How does an antibody grip a surface where charged and greasy groups sit side by side? That is the problem posed by our target, an HTH crp-type domain-containing protein from Bacteroidales. The site mixes helices and loops, with arginine and glutamate close to aromatic and aliphatic side chains. A binder has to cover the nonpolar parts while offering partners to any charges it takes away from water.

The target sequence, possibly one domain of the protein, is: METRGIITIEGKAVVLPDAEVWMTTGEIASLFYVRGVTVEATIRKLRKDGIADGGSCRRIQLQEAKGYTEIYGMETVIALSFRFDTGQAALFRKWLARTVAHSKKEPTVLFLHHPHGAYC

We start from this antibody Fv: VH: EVQLVQSGAEVKKPGESLKISCKGSGYSITTSAIGWVRQMPGKGLEWMGYILPYFSIIRYSEKFKVQVTISADKSISTAYLQWSSLKASDTAMYYCARGKTDYDPGTPFAVWGQGTLVTVSS VL: DIVMTQTPLSLSVTPGQPASISCRSSQSLVEGDGDAALHWYLQKPGQSPQLLIYEASKRASGVPDRFSGSGSGTDFTLKISRVEAEDVGVYYCMQNIRMRFTFGQGTKVEIK

A model of the two together, with the target as the first chain:
């Protein structure tokens, strides 16, 4: 996964990337206007509660870094958005609710086989 | 060892422009949050804003967001604070500071530059 | 904006005696499931500020264990168990919730 999708909010609009969403804790912190340590602590809580598991996480080497960094998929980003009381998180939740409410109901074929990257 | 080295003291007149610098030594600033903090003579610390070049994030304190511009040049590991038109009330010590944790836009400042004294008088 | 209020603003301490500085925020500094967004700095005379305590209670590298921080929500305390001559200066609390930063007005600590 050389190219990964990063969600941003520009003005009041959620910008969804073309690529599959995989974000670092710093990118999620920037999205929701929270500290990186808060994102990390909340992810640990989600894992303890059984809401997020190792399959929702990958490890990559960032181009400018020597070590590996954990990246998180859309499921984790959505779960985190419900844990924060910031204006950014509220914008994201509002966007999500509208997107789901206006989508046409079509069968979703869920492929549960995706490559498990380096262990998280 | 990590250091932040700031440009030297400045003596300016009202209405002049100014750009002061903060250079990372021993590391690249690309992945760090670099903040700017003002201290007026005999007064406390005031956060002005920060930049995190890796994520293209710049945030300003509401008090300062129309008064100064924060920028960085990643190629020379340098952050900048600049005024288009100085006022006498801009006379202060200005610090840059690096966040404790790389890639974290909300990290507390851990490493501080030596300060740049800016004096604005007729 | 979040207002940070320190008390006292000035403190004279006999060497070897304890000191306590209070910091109160106008809003809760609890952010999600993370530690409190409250940090303490010391600015010694003629020097740049230095980080003492981060996330309410964690000592920064190289900070002596006579410094401790506590508190939650809106009320926080920095304690120095035995004040030494090198501890003089101005102490600031700082909050960084929601990617914005506010310092308290400072507490000047002097030796009697």
């Amino acid at each position: 996964m050389e190219t990964r999708g990063i969600i941003t909010i520009e003005g009041k609009a959620v910008v969804l990337p073309d690529a599959e969403v995989w974000m670092t804790t710093g990118e999620i912190a920037s999205l929701f206007y929270v500290r990186g340590v808060t994102v990390e602590a909340t992810i640990r809580k989600l894992r303890k509660d059984g809401i997020a598991d190792g399959g929702s996480c990958r490890r990559i080497q960032l181009q400018e870094a020597k070590g590996y960094t954990e990246i998180y998929g859309m499921e984790t980003v959505i779960a985190l958005s419900f844990r924060f009381d910031t204006g950014q998180a509220a914008l994201f939740r509002k966007w999500l609710a509208r997107t789901v409410a206006h989508s046409k109901k079509e069968p979703t074929v869920l492929f549960l086989h995706h490559p498990h990257g380096a262990y998280c | 060892e990590v250091q932040l080295v700031q440009s030297g003291a400045e003596v300016k007149k009202p209405g002049e422009s100014l750009k002061i610098s903060c250079k990372g030594s021993g590391y690249s600033i690309t992945t760090s949050a670099i903040g700017w903090v003002r201290q007026m003579p005999g007064k406390g610390l005031e956060w002005m804003g920060y930049i995190l070049p890796y994520f293209s994030i710049i945030r300003y304190s509401e008090k300062f967001k129309v008064q100064v511009t924060i920028s960085a040049d990643k190629s020379i590991s340098t952050a900048y604070l600049q005024w288009s038109s100085l006022k006498a009330s801009d006379t202060a010590m200005y610090y840059c500071a690096r966040g404790k944790t790389d890639y974290d836009p909300g990290t507390p400042f851990a490493v501080w530059g030596q300060g740049t004294l800016v004096t604005v008088s007729s | 904006d979040i207002v940070m209020t320190q008390t006292p603003l000035s403190l004279s301490v006999t060497p070897g005696q304890p000191a306590s500085i209070s910091c109160r925020s106008s809003q809760s500094l609890v952010e999600g499931d993370g530690d409190a967004a409250l940090h303490w700095y010391l600015q010694k005379p003629g020097q740049s500020p230095q980080l003492l305590i981060y996330e309410a209670s964690k000592r920064a590298s190289g900070v002596p264990d006579r410094f401790s921080g506590s508190g939650s929500g809106t009320d926080f305390t920095l304690k120095i168990s035995r004040v030494e001559a090198e501890d003089v200066g101005v102490y600031y609390c700082m909050q960084n919730i929601r990617m914005r930063f506010t310092f308290g007005q400072g507490t000047k600590v002097e030796i009697k």

Numbering runs sequentially along each chain rather than by an antibody scheme. Every structure and change in binding here is a computational prediction, not an experimental observation. Each trial is compared with the parent sequence, meaning the best design so far.

## Trial 1: light-chain positions 35 and 55

We begin with light-chain Asp35→Asn + Glu55→Arg, which ranks far worse. In the parent sequence, light-chain Asp35 hydrogen-bonds through its backbone to target Arg35, while light-chain Glu55 grazes target Arg35 and Val37. The variant has no reliable placement on the target. Removing two negative charges and adding a positive one beside an arginine is plausibly unfavorable, but we cannot separate the substitutions.

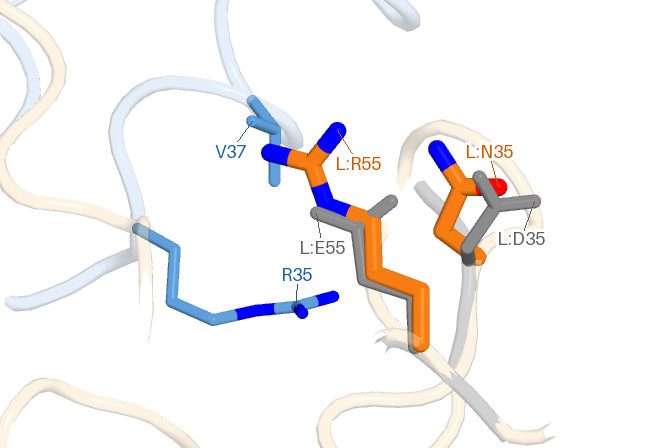
Light-chain Asp35→Asn + Glu55→Arg is overlaid on the earlier pose near target Arg35 and Val37, with old side chains gray, new ones orange and target residues blue. Here and below, any dashes link polar atoms that lie close in one sampled model; some don't hold up in repeat predictions, and the text doesn't count them.

## Trial 2: heavy-chain position 104

Heavy-chain Asp104→Glu also ranks far worse. The aspartate, in CDR-H3, rests against target Gly36 and hydrogen-bonds to its backbone. Glutamate keeps the charge, yet no convincing complex emerges. A backbone partner has little freedom to move, so the extra methylene probably spoils the geometry.

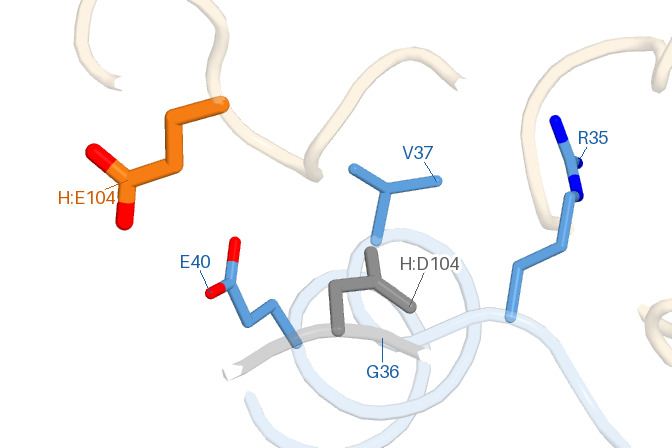
Heavy-chain Asp104→Glu is overlaid on the earlier pose beside target Arg35, Gly36, Val37 and Glu40.

## Trial 3: light-chain position 31

Now we shorten an acid with light-chain Glu31→Asp, and the design ranks far worse. This CDR-L1 glutamate forms a salt bridge with target Arg35, hydrogen-bonds to that residue's backbone and to target Thr38, and touches target Val34. With aspartate, the binding arrangement becomes uncertain. The likely lesson is that the charge also needs enough reach.

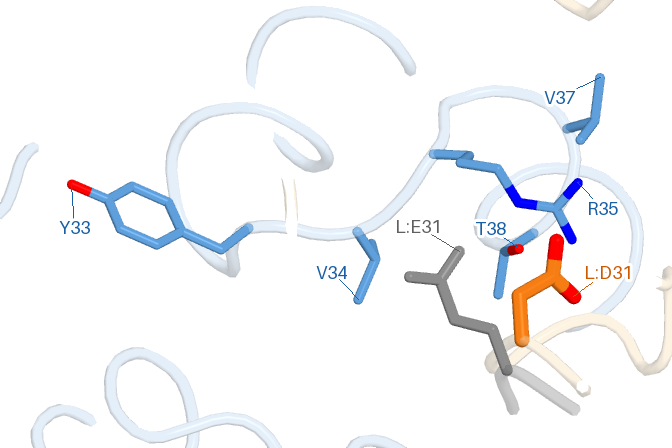
Light-chain Glu31→Asp appears on the earlier pose with target Val34, Arg35 and Thr38.

## Trial 4: light-chain position 35

On its own, light-chain Asp35→Ser ranks far worse. The aspartate's hydrogen bond to target Arg35 uses backbone atoms that serine also has, so that contact does not explain why the variant lacks a dependable pose. Perhaps, in this background, the acid helps by attracting the arginine or shaping CDR-L1.

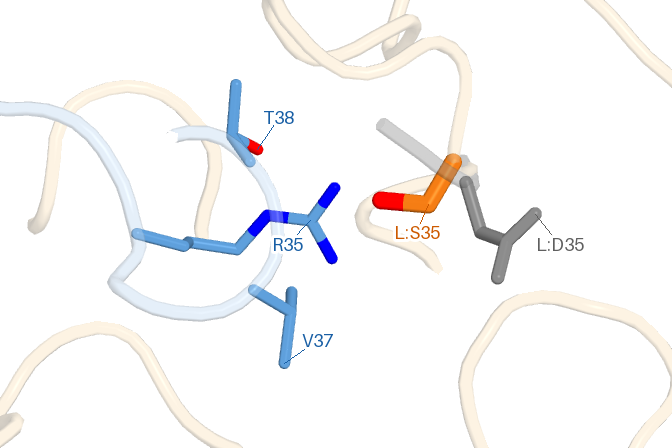
Light-chain Asp35→Ser is laid onto the earlier pose near target Arg35, Val37 and Thr38.

## Trial 5: heavy-chain position 103

Heavy-chain Tyr103→Phe ranks better and joins the parent sequence. The tyrosine, in CDR-H3, lies against target Leu62, whereas the phenylalanine meets target Ala65 in the same loop. Both partners are nonpolar, so a ring without a hydroxyl may settle there more comfortably.

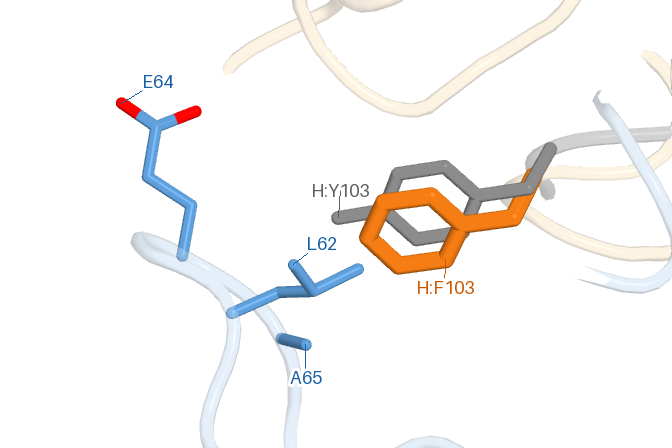
Heavy-chain Tyr103→Phe is shown with target Leu62, Glu64 and Ala65.

## Trial 6: light-chain position 35

Tried on the new parent sequence, light-chain Asp35→Ser again ranks far worse. The aspartate still makes its backbone hydrogen bond to target Arg35, and the serine variant again cannot be placed with confidence. The heavy-chain change has not made this substitution tolerable.

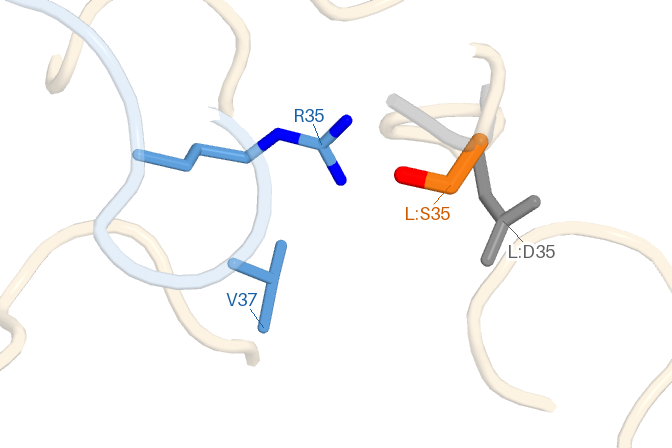
Light-chain Asp35→Ser is superimposed on the earlier pose beside target Arg35 and Val37.

## Trial 7: light-chain position 31

Reversing a charge with light-chain Glu31→Arg gives a design that ranks far worse. An arginine now stands where the salt-bridge partner of target Arg35 was, and no settled pose is found. Repulsion is a reasonable guess. Together with the aspartate result, this suggests that both charge and length matter here.

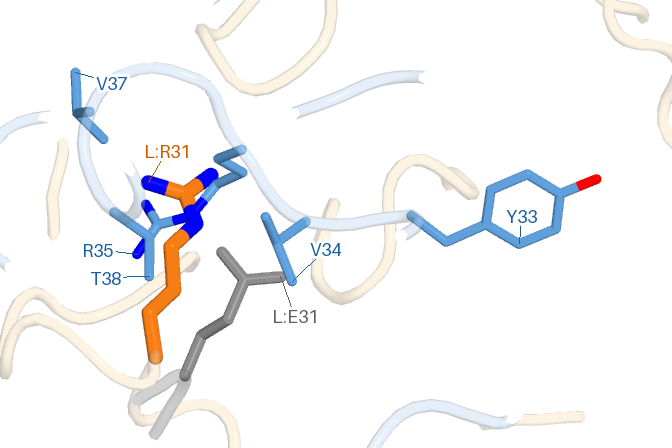
Light-chain Glu31→Arg is overlaid on the earlier pose near target Val34, Arg35 and Thr38.

## Trial 8: heavy-chain position 54

Next comes heavy-chain Tyr54→Met, in CDR-H2, which ranks far worse. The tyrosine leans on target Leu62, while the methionine variant yields no trustworthy complex. Methionine is hydrophobic too, but its flexible chain may be a poor stand-in for a broad, rigid ring.

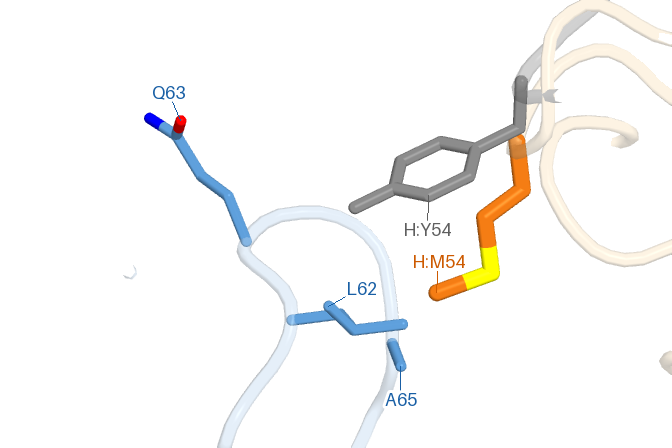
Heavy-chain Tyr54→Met is shown with target Leu62, Gln63 and Ala65.

## Trial 9: light-chain position 99

With light-chain Met99→Leu, the design ranks better, and we carry the leucine forward. This CDR-L3 position shifts from touching target Ser30 and Tyr33 to lying along target Tyr33, Val34 and Arg35. A compact, branched side chain seems to fit that loop well. Elsewhere, heavy-chain Ser28 gains a hydrogen bond to target Glu64, while heavy-chain Phe55 leaves target Gly26 and light-chain Asp33 loses its salt bridge with target Arg83.

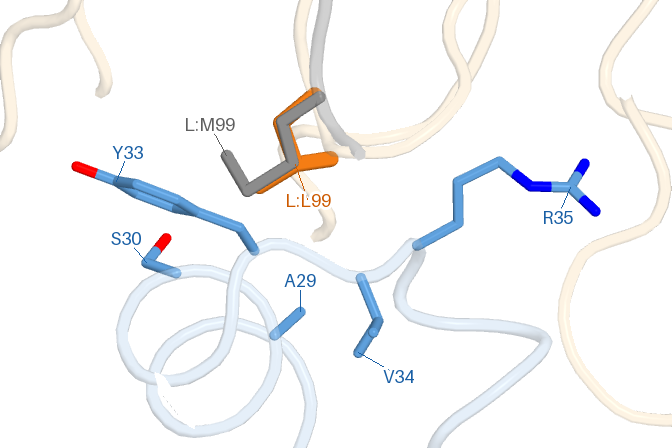
Light-chain Met99→Leu appears with target Ser30, Tyr33, Val34 and Arg35.

## Trial 10: light-chain position 96

Light-chain Asn96→Ser ranks worse. Both residues only brush target Arg35, so the direct contact explains little. Nearby, however, that arginine loses its contact with light-chain Leu99 and a salt bridge with light-chain Glu55. Contacts return at target Gly26, Tyr33 and Arg83, but apparently do not make up for this.

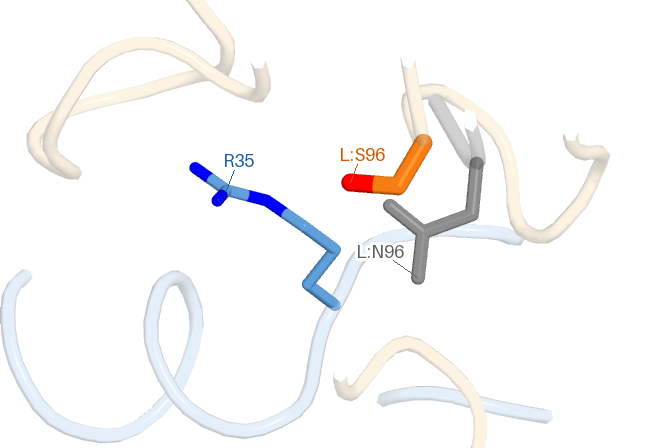
Light-chain Asn96→Ser is shown beside target Arg35.

## Trial 11: heavy-chain position 59

The variant carrying heavy-chain Arg59→Tyr ranks worse. Either side chain rests against target Tyr33, and the differences appear elsewhere. Light-chain Asp33 gains a hydrogen bond to target Thr42 and a salt bridge with target Arg83, while light-chain Glu55 again loses its bridge to target Arg35. That repeated trade hints that pairing with target Arg35 is worth more.

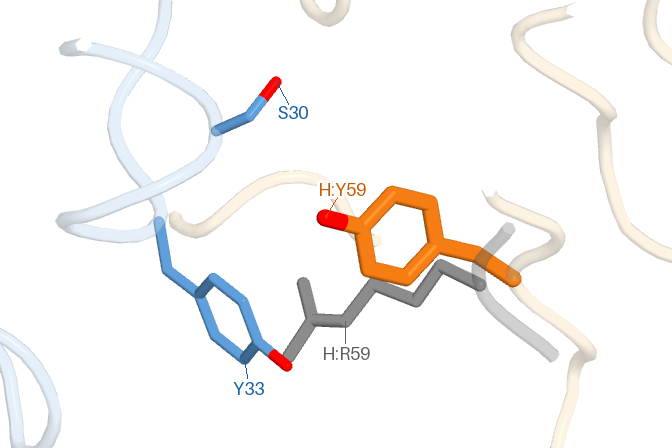
Heavy-chain Arg59→Tyr is shown with target Ser30 and Tyr33.

## Trial 12: heavy-chain position 33

Heavy-chain Ala33→Tyr, in CDR-H1, ranks far worse. The alanine has no consistent contact with the target, so contacts cannot tell us why the variant has no clear pose. A large ring might crowd the antibody's own neighboring loops.

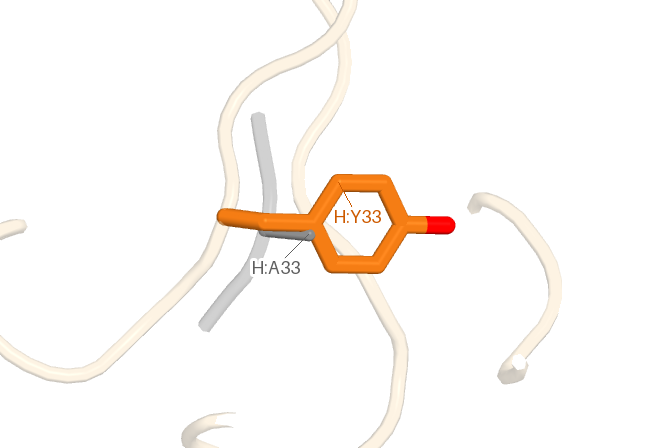
Heavy-chain Ala33→Tyr is shown with no target residue close enough to draw.

## Trial 13: light-chain position 36

Light-chain Ala36→Ser ranks about the same, and the parent sequence keeps its alanine. Both side chains make only glancing contact with target Arg35. The added hydroxyl seems to find neither a useful partner nor an obstacle.

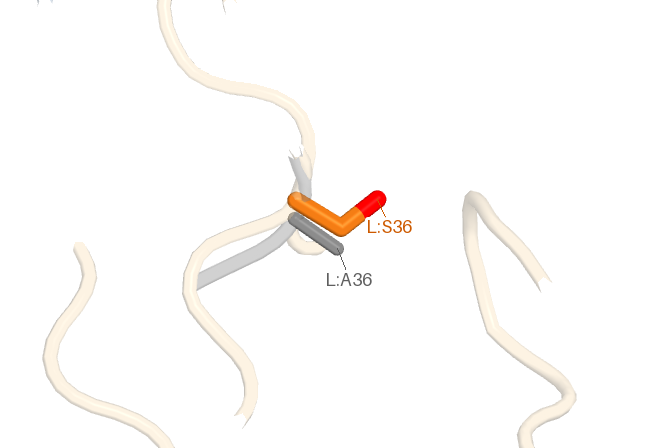
Light-chain Ala36→Ser appears alone, with no target residue near enough to include.

## Trial 14: heavy-chain positions 103 and 106

Together, heavy-chain Phe103→Val + Gly106→Arg rank far worse. In the parent sequence, the phenylalanine touches target Leu62 and Ala65, and the glycine just reaches target Arg35. The variant has no dependable binding arrangement. Losing the ring could be responsible, as could putting a bulky positive charge near the target's arginine.

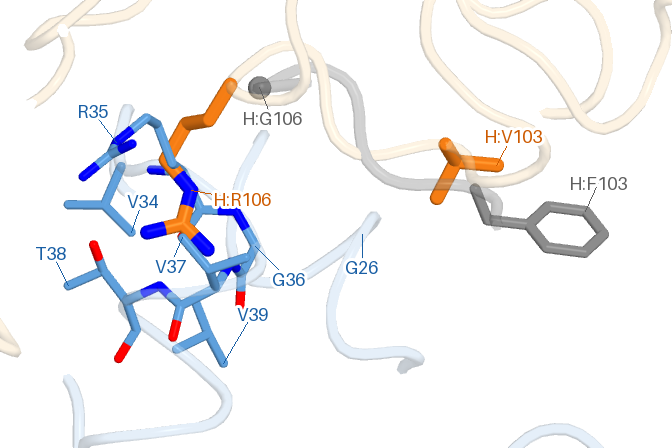
Heavy-chain Phe103→Val + Gly106→Arg is overlaid on the earlier pose with target Gly26 and Val34 through Val39.

## Trial 15: light-chain positions 32 and 35

Light-chain Gly32→Leu + Asp35→Ser ranks better, and both substitutions enter the parent sequence. Where the glycine skims target Thr38, the leucine reaches target Phe84, a natural hydrophobic partner. The serine keeps the backbone hydrogen bond to target Arg35 and adds another hydrogen bond to it.

The surroundings adjust too. Light-chain Asp33 now hydrogen-bonds to target Thr38, and heavy-chain Thr31 meets target Ala65. Light-chain Glu31 lets go of target Val34 and the backbone of target Arg35, and heavy-chain Ser28 loses its hydrogen bond to target Glu64.

Remember that this serine, alone, ranks far worse in two earlier backgrounds. Its effect appears to depend on context, and the new leucine may steady the loop. But that leucine is never tested alone, and light-chain Leu99 has arrived in the meantime, so no single substitution gets the credit.

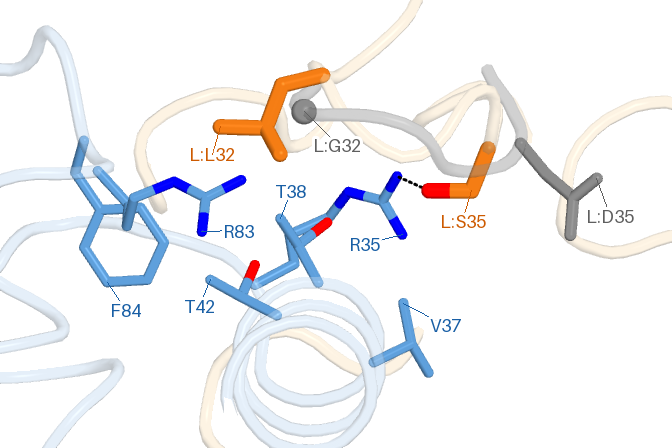
Light-chain Gly32→Leu + Asp35→Ser is shown with target Arg35, Thr38, Arg83 and Phe84.

## Trial 16: heavy-chain positions 28 and 106

Heavy-chain Ser28→Tyr + Gly106→Gln ranks far worse, and the antibody sits differently on the target. The serine's contact with target Glu64 gives way to a tyrosine with no lasting partner. The glutamine hydrogen-bonds to target Arg93, whereas the glycine lies by target Arg35. That new bond belongs to a different pose, and either substitution could be behind the move.

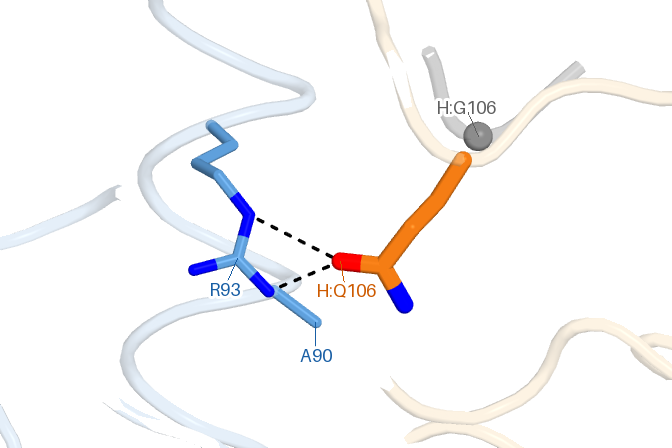
Heavy-chain Gly106→Gln is shown near target Ala90 and Arg93, with the old binder laid onto the new pose.

## Trial 17: heavy-chain positions 57 and 106

Combining heavy-chain Ile57→Phe + Gly106→Leu produces a design that ranks far worse. The isoleucine contacts target Ile6 and the glycine borders target Arg35, but the variant cannot be positioned reliably. Charged, polar and nonpolar replacements of this glycine all accompany large drops, suggesting that CDR-H3 needs its small size or backbone freedom. Each comes with a second substitution, though, so this remains an inference.

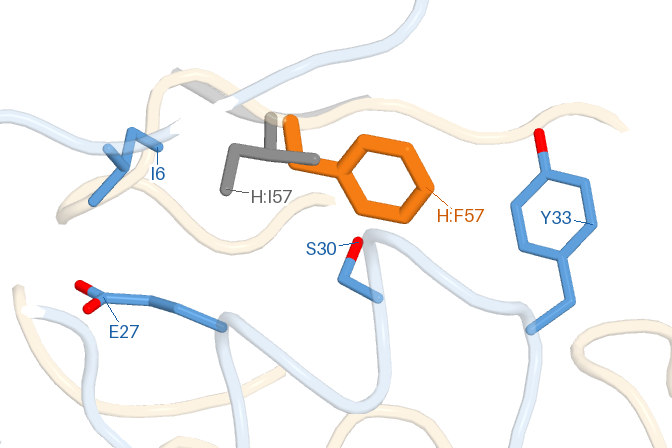
Heavy-chain Ile57→Phe is overlaid on the earlier pose near target Ile6, Glu27, Ser30 and Tyr33.

## What this target wants

The best design carries heavy-chain Tyr103→Phe and light-chain Gly32→Leu + Asp35→Ser + Met99→Leu. It ranks far better than the start, with a confidently predicted interface.

Its sequence is: VH: EVQLVQSGAEVKKPGESLKISCKGSGYSITTSAIGWVRQMPGKGLEWMGYILPYFSIIRYSEKFKVQVTISADKSISTAYLQWSSLKASDTAMYYCARGKTDFDPGTPFAVWGQGTLVTVSS VL: DIVMTQTPLSLSVTPGQPASISCRSSQSLVELDGSAALHWYLQKPGQSPQLLIYEASKRASGVPDRFSGSGSGTDFTLKISRVEAEDVGVYYCMQNIRLRFTFGQGTKVEIK

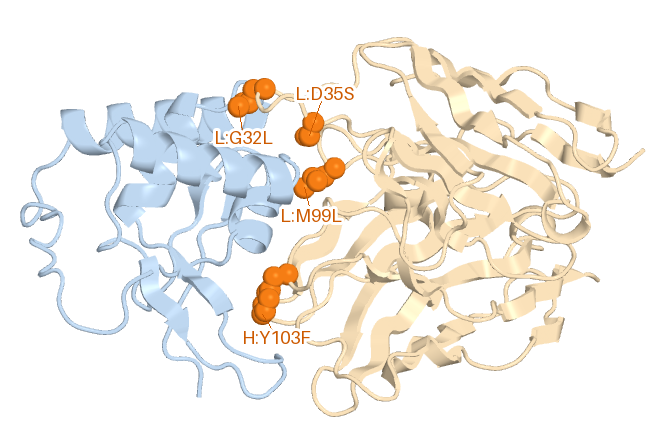
The whole final complex shows the target in pale blue, the binder in pale orange and the side chains that differ from the start as orange spheres.

The predictions favor a binder that surrounds target Arg35 with well-placed partners. Light-chain Glu31 supplies an acid of suitable length, and light-chain Ser35 supplies hydrogen bonds, though serine is favored only in the design that also has both new leucines. Those provide the nonpolar contact: light-chain Leu32 against target Phe84, and light-chain Leu99 along target Tyr33 to Arg35. Light-chain Asn96 is preferred to serine.

On the heavy chain, the predictions favor rings near target Leu62, namely heavy-chain Tyr54 and Phe103. In the final complex, that phenylalanine also touches target Thr24 and Thr69 and shares a backbone hydrogen bond with target Gly26. The short heavy-chain Asp104 suits the backbone of target Gly36, and heavy-chain Arg59 is preferred to tyrosine beside target Tyr33.

They argue against new positive charge near target Arg35, against changing the length of light-chain Glu31 or heavy-chain Asp104, and against bulk at heavy-chain Ala33 and probably heavy-chain Gly106. What they favor is precisely fitted polar contacts at target Arg35 and Gly36, with hydrophobic side chains on either flank.